Interviewer: What surface does this nanobody cover on its target, a cyclase from Oceanospirillum?

Designer: A largely helical patch with an adjoining loop and strand, where hydrophobic side chains lie among charged ones. The structures and binding outcomes we discuss are all computed, not measured.

Interviewer: The target, possibly a single domain of the enzyme, is: MAMFVVNHKVNDFSTWKLVYDAHQATRNKFGIHDHFVIQSENDPNDVTIIGEGTEQHLRAFLASDELLNAMHSAGVIGEPKVIVGEDCL

The starting nanobody, numbered sequentially rather than by an antibody scheme, is: DVQLVESGGGVVQPGGSLRLSCVASGYTVSSLVVGWYRQAPGKEREKVAHIDPFGNIEYADSAKGRFTISRDESKNTVYLQMNSLRPEDTAAYYCRAGRFLALEQYWGQGTLVTVSS

Folding the sequences together gives this model.
């Protein structure tokens, strides 16, 4: 299992969160499991998502049309920042 | 900016083959998610295949076993080899590309494939 951290800006958190929650079935299909959704203290539209999946599933999901379409619908702005790696604890 | 030019469409008989080409400029194709999409008259545009910067390939169910997507970095080109063509493959075929994880997507103008006797 690999861990992922995704950070991006959104137009409006409440709108983004509705689309994100509706997208859970698609994430489950790819074997992706979120653990945390974090808003920055200083910017409620600066959102970080932390979760896990196999490296193969994460790469397939991150390149998928399903995610691309969800990001457009959710009002994601700019390029997401993504870290994929191991939990070293 | 990425610019995309498709070619290779045409009229073929059922059972025939065509190879579509998508020539990219502005970025190296190995740094892009590049896909082929098609739209038949009266239908929604649908994915056929894509290749990503890690070399992973996805095919739609309708394409599996008959179509092959490939990439030639020396020509900055992505191909769709279409074998065992059927009348239901008749559509306009479009190349789409975007940088990995980027929201901006680029489309070619399309190339027409007609499969008929």
């Amino acid at each position: 299992m690999a861990m992922f951290v995704v950070n991006h800006k959104v137009n409006d958190f409440s709108t983004w969160k509705l689309v994100y929650d509706a997208h859970q079935a698609t994430r489950n299909k790819f074997g992706i499991h979120d653990h945390f959704v974090i808003q920055s203290e200083n910017d409620p539209n600066d959102v970080t998502i932390i979760g896990e999946g196999t490296e193969q599933h994460l790469r397939a999901f991150l390149a998928s049309d399903e995610l691309l379409n969800a990001m457009h619908s959710a009002g994601v702005i700019g390029e997401p920042k993504v870290i994929v790696g191991e939990d070293c604890l | 900016d990425v610019q995309l030019v498709e070619s290779g469409g045409g009229v073929v008989q059922p059972g025939g083959s065509l190879r579509l080409s998508c020539v990219a400029s502005g970025y190296t194709v190995s740094s892009l998610v590049v896909g082929w999409y098609r739209q038949a008259p009266g239908k929604e545009r649908e994915k056929v295949a894509h290749i990503d910067p890690f070399g992973n390939i996805e095919y739609a169910d309708s394409a599996k076993g008959r179509f092959t997507i490939s990439r030639d970095e020396s020509k900055n080109t992505v191909y769709l080899q279409m074998n065992s063509l059927r009348p239901e493959d008749t559509a306009a075929y479009y190349c789409r590309a975007g940088r990995f994880l980027a929201l901006e997507q680029y489309w070619g103008q399309g190339t027409l494939v007609t499969v008929s006797s």

How do they meet?

Designer: The binder's CDR3 runs across target Leu62, Leu68, Met71 and their neighbours, while CDR2 lies by Arg59 and Ala63. Binder Tyr37, Lys47 and Arg96 converge on target Asp65. This design is our first reference, and any mutant that outranks the reference replaces it.

Interviewer: What does Phe54Tyr do in the binder's CDR2?

Designer: It is predicted to weaken binding. Phe54 rests against target Arg59, but the mutant cannot be placed reliably on the target. Tyrosine only adds a hydroxyl, and the contacts don't explain the setback.

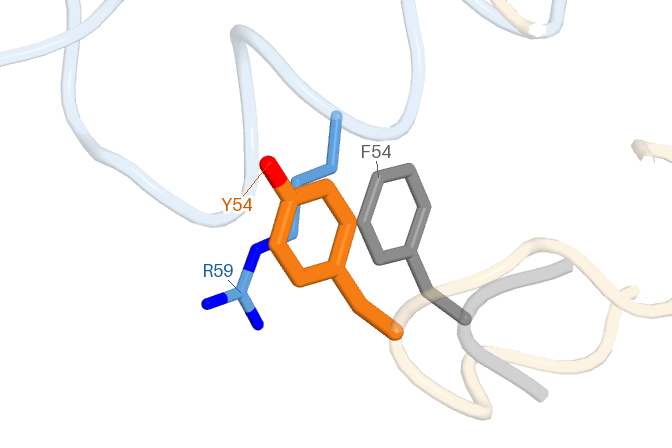
Phe54Tyr beside target Arg59, with the old side chain gray, the new one orange and target residues blue. These views use one predicted model apiece and draw its polar contacts as dashes; the text follows the consensus of the predictions, so the two can differ.

Interviewer: And Phe100Tyr with Gln105Glu, both in CDR3?

Designer: That mutant ranks lower. In the reference, Phe100 touches target Leu62 and Ala63, and Gln105 touches Leu68. The changes add polarity and charge near hydrophobic groups, but with no dependable pose, neither can be singled out.

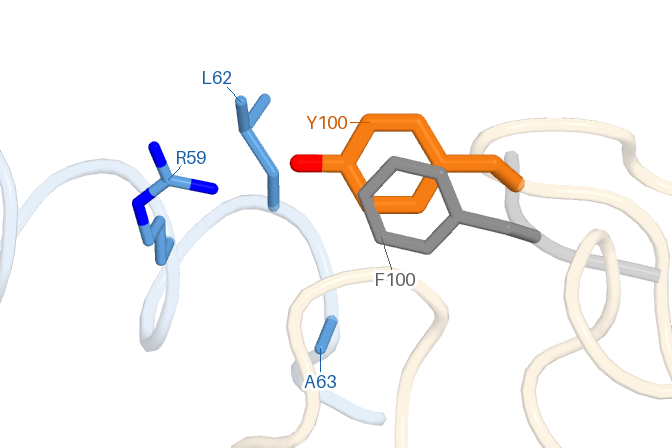
Phe100Tyr with target Arg59, Leu62 and Ala63.

Interviewer: Suppose Phe54Tyr comes with Leu101Ala in CDR3?

Designer: The predicted effect is positive, and both changes enter the reference. Tyr54 still meets target Arg59. Leu101 touches target Leu62 and Val82, whereas alanine gives up Val82, keeps Leu62 and forms a backbone-to-backbone hydrogen bond with it.

Binder Val33 and His50 now reach Ala63, and Phe100 reaches Arg59, although Asp52 leaves Ala63 and Arg99 loses its salt bridge to Glu79. Since Tyr54 alone ranks lower, alanine makes the difference in this pairing, perhaps by letting the loop settle closer.

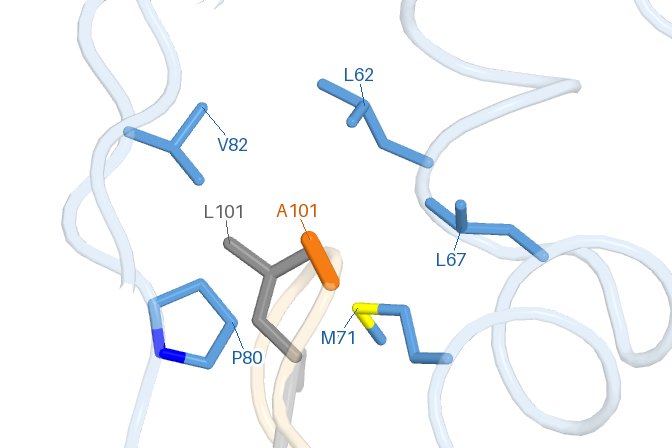
Leu101Ala among target Leu62, Leu67, Met71, Pro80 and Val82.

Interviewer: How about Tyr54Arg?

Designer: It is expected to be a much weaker binder. The ring against target Arg59 is gone, and no convincing complex emerges. Repulsion between the arginines is a plausible contributor.

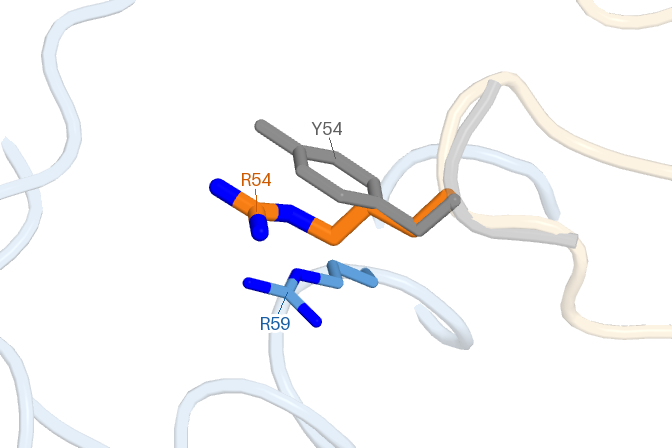
Tyr54Arg laid onto the earlier design's pose, beside target Arg59.

Interviewer: What about Phe100Tyr by itself?

Designer: The ranking is essentially unchanged, so the reference keeps phenylalanine. Either ring lies against target Arg59, Leu62 and Ala63, which suggests the hydroxyl is tolerated here but adds little.

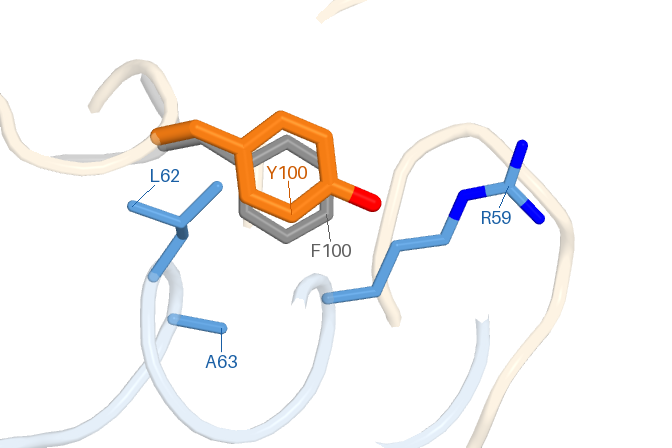
Phe100Tyr next to target Arg59, Leu62 and Ala63.

Interviewer: And Tyr54Ile?

Designer: That is predicted to weaken binding sharply. Tyrosine's contact with target Arg59 gives way to an uncertain pose. Isoleucine is uncharged, so repulsion cannot be the whole story at this position. A flat ring may suit the arginine better than a branched chain does.

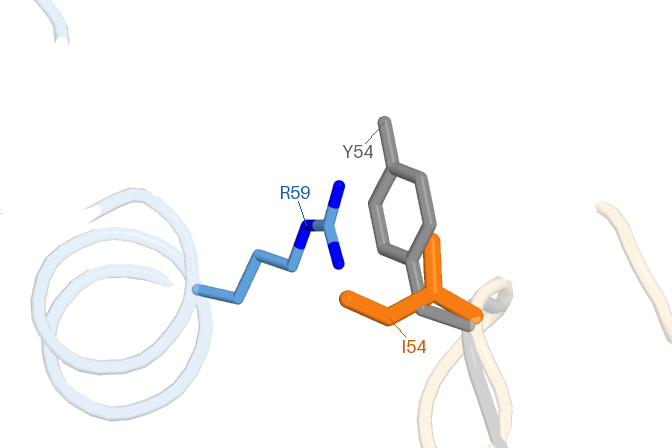
Tyr54Ile laid onto the earlier design's pose, with target Arg59.

Interviewer: What happens with Leu103Ala in CDR3?

Designer: It ranks far lower. Leu103 nestles among target Met71, His72, Val76, Ile77, Gly78 and Pro80, and its backbone hydrogen-bonds to Glu79. The mutant has no trustworthy placement, probably because a methyl group leaves this largely hydrophobic hollow unfilled.

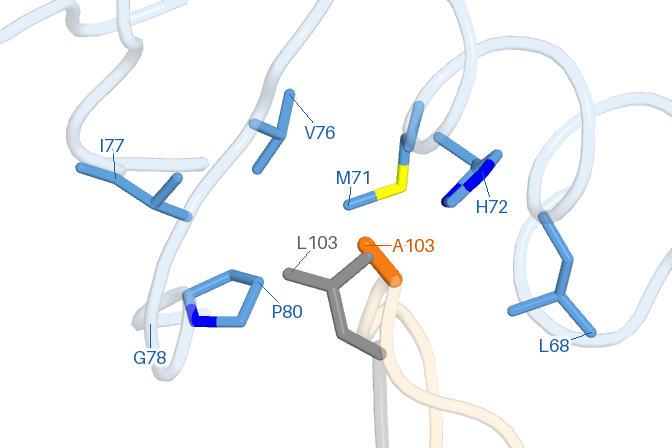
Leu103Ala amid target Leu68, Met71, His72, Val76, Ile77, Gly78 and Pro80.

Interviewer: And Gly98Arg, in the same loop?

Designer: This change is predicted to strengthen binding, and it joins the reference. Glycine makes no consistent contact with the target. Arginine hydrogen-bonds to the backbone of target Leu62 and Ala63 and leans on Leu68, while binder Leu103 lets go of Ile77. The long side chain seems to bridge a gap, bringing hydrogen-bond donors to carbonyls near the end of a helix.

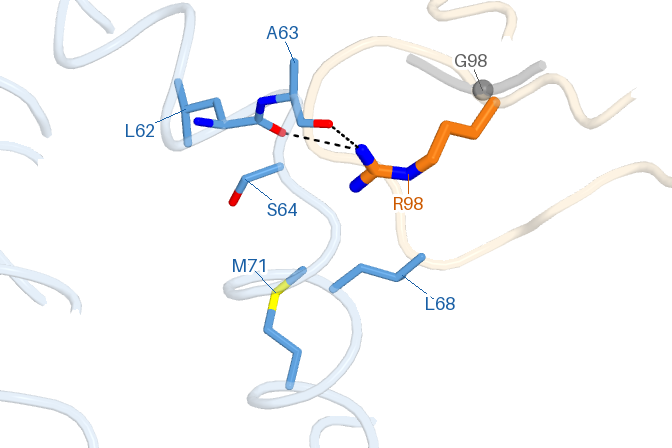
Gly98Arg with target Leu62, Ala63, Ser64, Leu68 and Met71.

Interviewer: How do Ala101Met, Leu103Ile and Glu104Lys fare together?

Designer: Their predicted effect is negative. Met101 reaches target Val82 but lacks alanine's backbone bond to Leu62. Ile103 trades target His72 for Leu68. Lys104 keeps the backbone bond to target Glu79 and removes a close pairing of negative charges, which looks helpful on paper. The lost Leu62 bond might outweigh that, but the changes can't be separated.

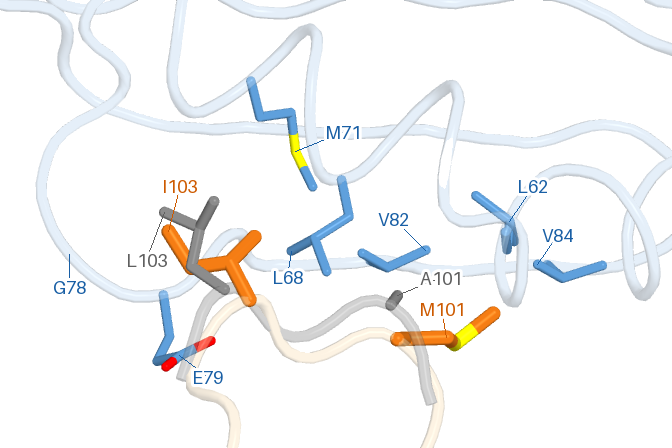
Leu103Ile and Ala101Met with target Leu62, Leu68, Met71, Gly78, Glu79, Val82 and Val84.

Interviewer: What if Ala101Met is paired with Leu103Phe?

Designer: Again, a weaker binder is expected. Met101 spreads over target Leu62, Met71, Pro80 and Val82, without the backbone bond. Phe103 gains Leu68 but loses Pro80 and its own backbone bond to Glu79.

Elsewhere, binder Arg98 adds bonds to Ser64 and Asp65, and Asp52 returns to Ala63, but Val33 and His50 leave Ala63 and Tyr37 stops resting against Asp65. The extra bulk seems to shift the binder, though either change could be responsible.

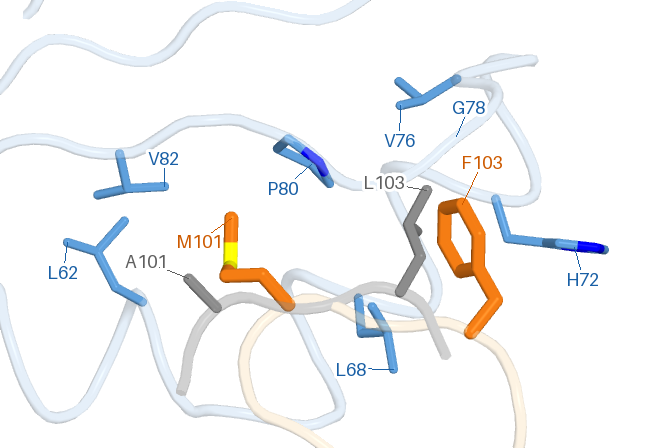
Leu103Phe and Ala101Met with target Leu62, Leu68, His72, Val76, Gly78, Pro80 and Val82.

Interviewer: Consider Arg96Leu, Phe100Tyr and Leu103Asn.

Designer: The mutant falls far lower in the ranking, and its pose is unresolved. Leu96 cannot make arginine's salt bridge to target Asp65, and Asn103 offers a polar amide where leucine sits by Met71 and Val76. Both are likelier causes than the change to the ring beside Arg59 and Leu62, which is neutral alone in an earlier reference.

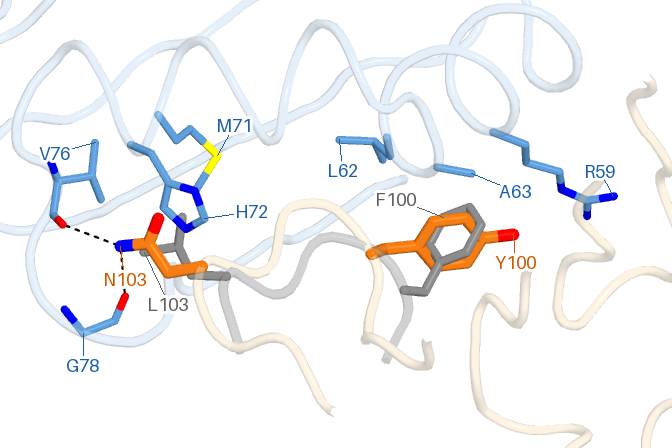
Leu103Asn and Phe100Tyr with target Arg59, Leu62, Ala63, Met71, His72, Val76 and Gly78.

Interviewer: What does Ala102Ser do in CDR3?

Designer: It makes no appreciable predicted difference, and alanine stays. Ala102 only grazes target Leu68, Met71 and Glu79. Serine hydrogen-bonds to Glu79, while binder Ala101 loses its packing against Leu62. These may cancel, or the new bond may be worth little more than a bond to water.

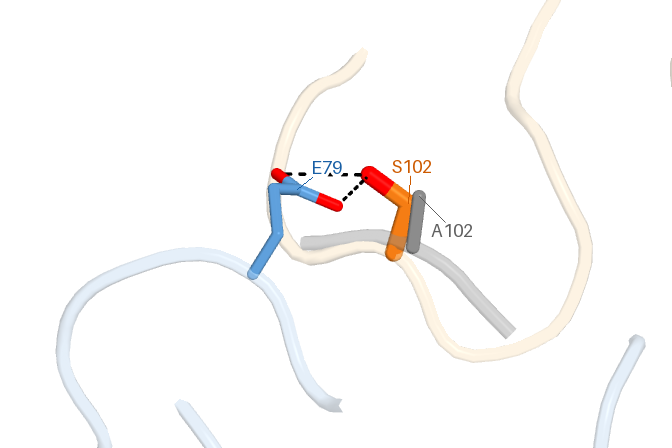
Ala102Ser beside target Glu79.

Interviewer: And Phe100Gly with Leu103Phe?

Designer: The predicted effect is strongly negative, with no reliable bound arrangement. Glycine removes the ring covering target Arg59 and Leu62 and may loosen the loop, while phenylalanine may crowd the hollow by Met71 and Val76. How the loss divides between them is unknown.

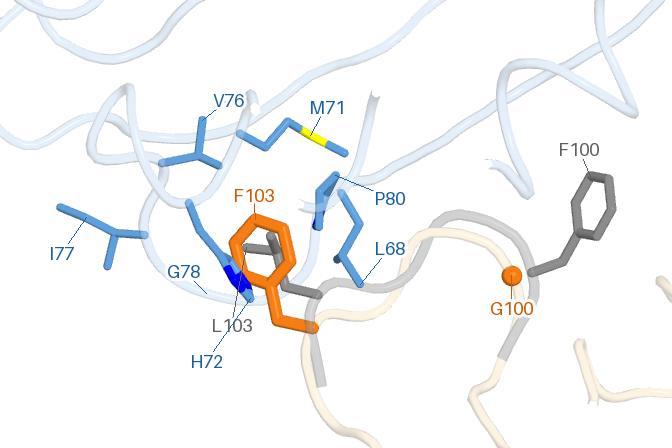
The Leu103Phe and Phe100Gly mutant, with target Leu68, Met71, His72, Val76, Ile77, Gly78 and Pro80.

Interviewer: How does Leu103Met compare?

Designer: It ranks higher and becomes the reference. Methionine keeps leucine's contacts with target Met71, His72, Val76 and Pro80, retains the backbone bond to Glu79 and adds one to His72. Its flexible, unbranched chain may fill the hollow while letting the backbone adjust.

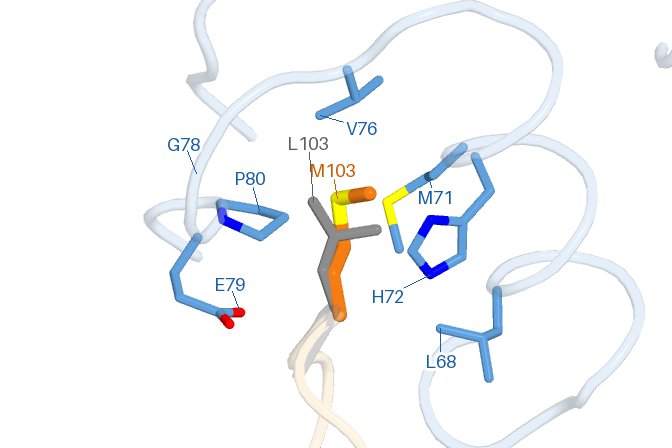
Leu103Met among target Leu68, Met71, His72, Val76, Gly78, Glu79 and Pro80.

Interviewer: What about Phe100Tyr, Met103Leu and Gln105Glu together?

Designer: This mutant is expected to be a stronger binder, so all three carry forward. Tyr100 keeps target Arg59, Leu62 and Ala63, and Glu105 keeps Leu68. Leu103 holds Met71, Val76 and the Glu79 bond but gives up His72 and Pro80, and Ala101 packs less against Leu62.

The gains appear in CDR2, where Tyr54 extends to target Glu55 and Gln56, and binder Asn56 hydrogen-bonds to Gln56's backbone. The binder may sit a little differently, but no single change can take the credit. Phe100Tyr with Gln105Glu ranks lower in the starting design, so their effect evidently depends on the surrounding sequence.

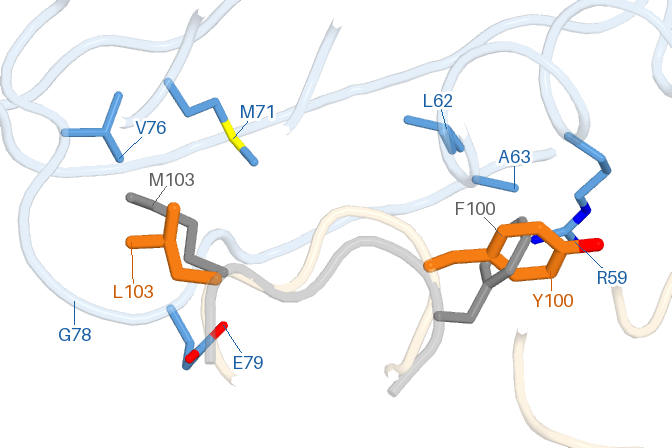
Met103Leu and Phe100Tyr with target Arg59, Leu62, Ala63, Met71, Val76, Gly78 and Glu79.

Interviewer: And Tyr54Leu, Tyr100Glu and Ala101Phe?

Designer: Together they are predicted to weaken binding greatly. Leu54 keeps target Arg59 but loses Glu55 and Gln56. Glu100 forms a salt bridge with Arg59 but abandons Leu62 and Ala63. Phe101 retains its backbone bond and reaches widely, to target Val6, Leu62, Leu67, Met71, Pro80, Lys81 and Val82.

Meanwhile, binder His50 leaves Ala63, and Asn56 and Glu104 lose their bonds to Gln56 and Glu79. The new contacts apparently cannot repay these losses, though no change is isolated.

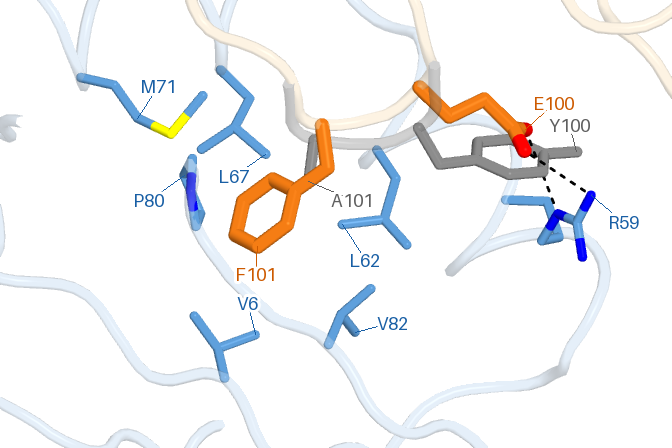
Ala101Phe and Tyr100Glu with target Val6, Arg59, Leu62, Leu67, Met71, Pro80 and Val82.

Interviewer: Which design comes out best overall?

Designer: The one carrying Phe54Tyr, Gly98Arg, Phe100Tyr, Leu101Ala and Gln105Glu, with leucine restored at 103. It ranks far higher than the start, and its interface is modelled with confidence.

Its sequence is: DVQLVESGGGVVQPGGSLRLSCVASGYTVSSLVVGWYRQAPGKEREKVAHIDPYGNIEYADSAKGRFTISRDESKNTVYLQMNSLRPEDTAAYYCRARRYAALEEYWGQGTLVTVSS

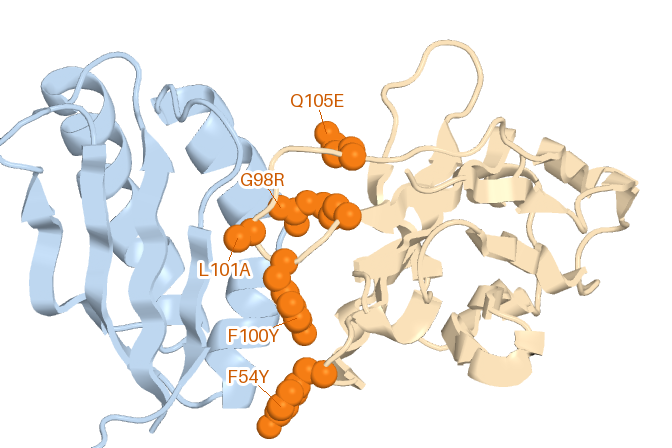
The whole final complex, with the target pale blue, the binder pale orange and side chains that differ from the start as orange spheres.

Interviewer: So what does this target want from a binder?

Designer: The predictions favor aromatic rings at binder positions 54 and 100, covering target Arg59 and the neighbouring helix surface. They favor leucine or methionine at 103, against Met71 and Val76, and arginine at 98, reaching the backbone around Ala63. Alanine suits 101, with its backbone bonded to Leu62. Tyr37, Lys47 and Arg96 remain around target Asp65, though none is tested alone.

They argue against arginine or isoleucine at 54 and alanine at 103. With less certainty, because the changes come in groups, they also disfavor losing the ring at 100 or the charge at 96, adding bulk at 101, and placing a polar or aromatic side chain at 103. An added hydrogen bond or salt bridge is no guarantee of a higher ranking, so each change needs judging together with what it disturbs elsewhere.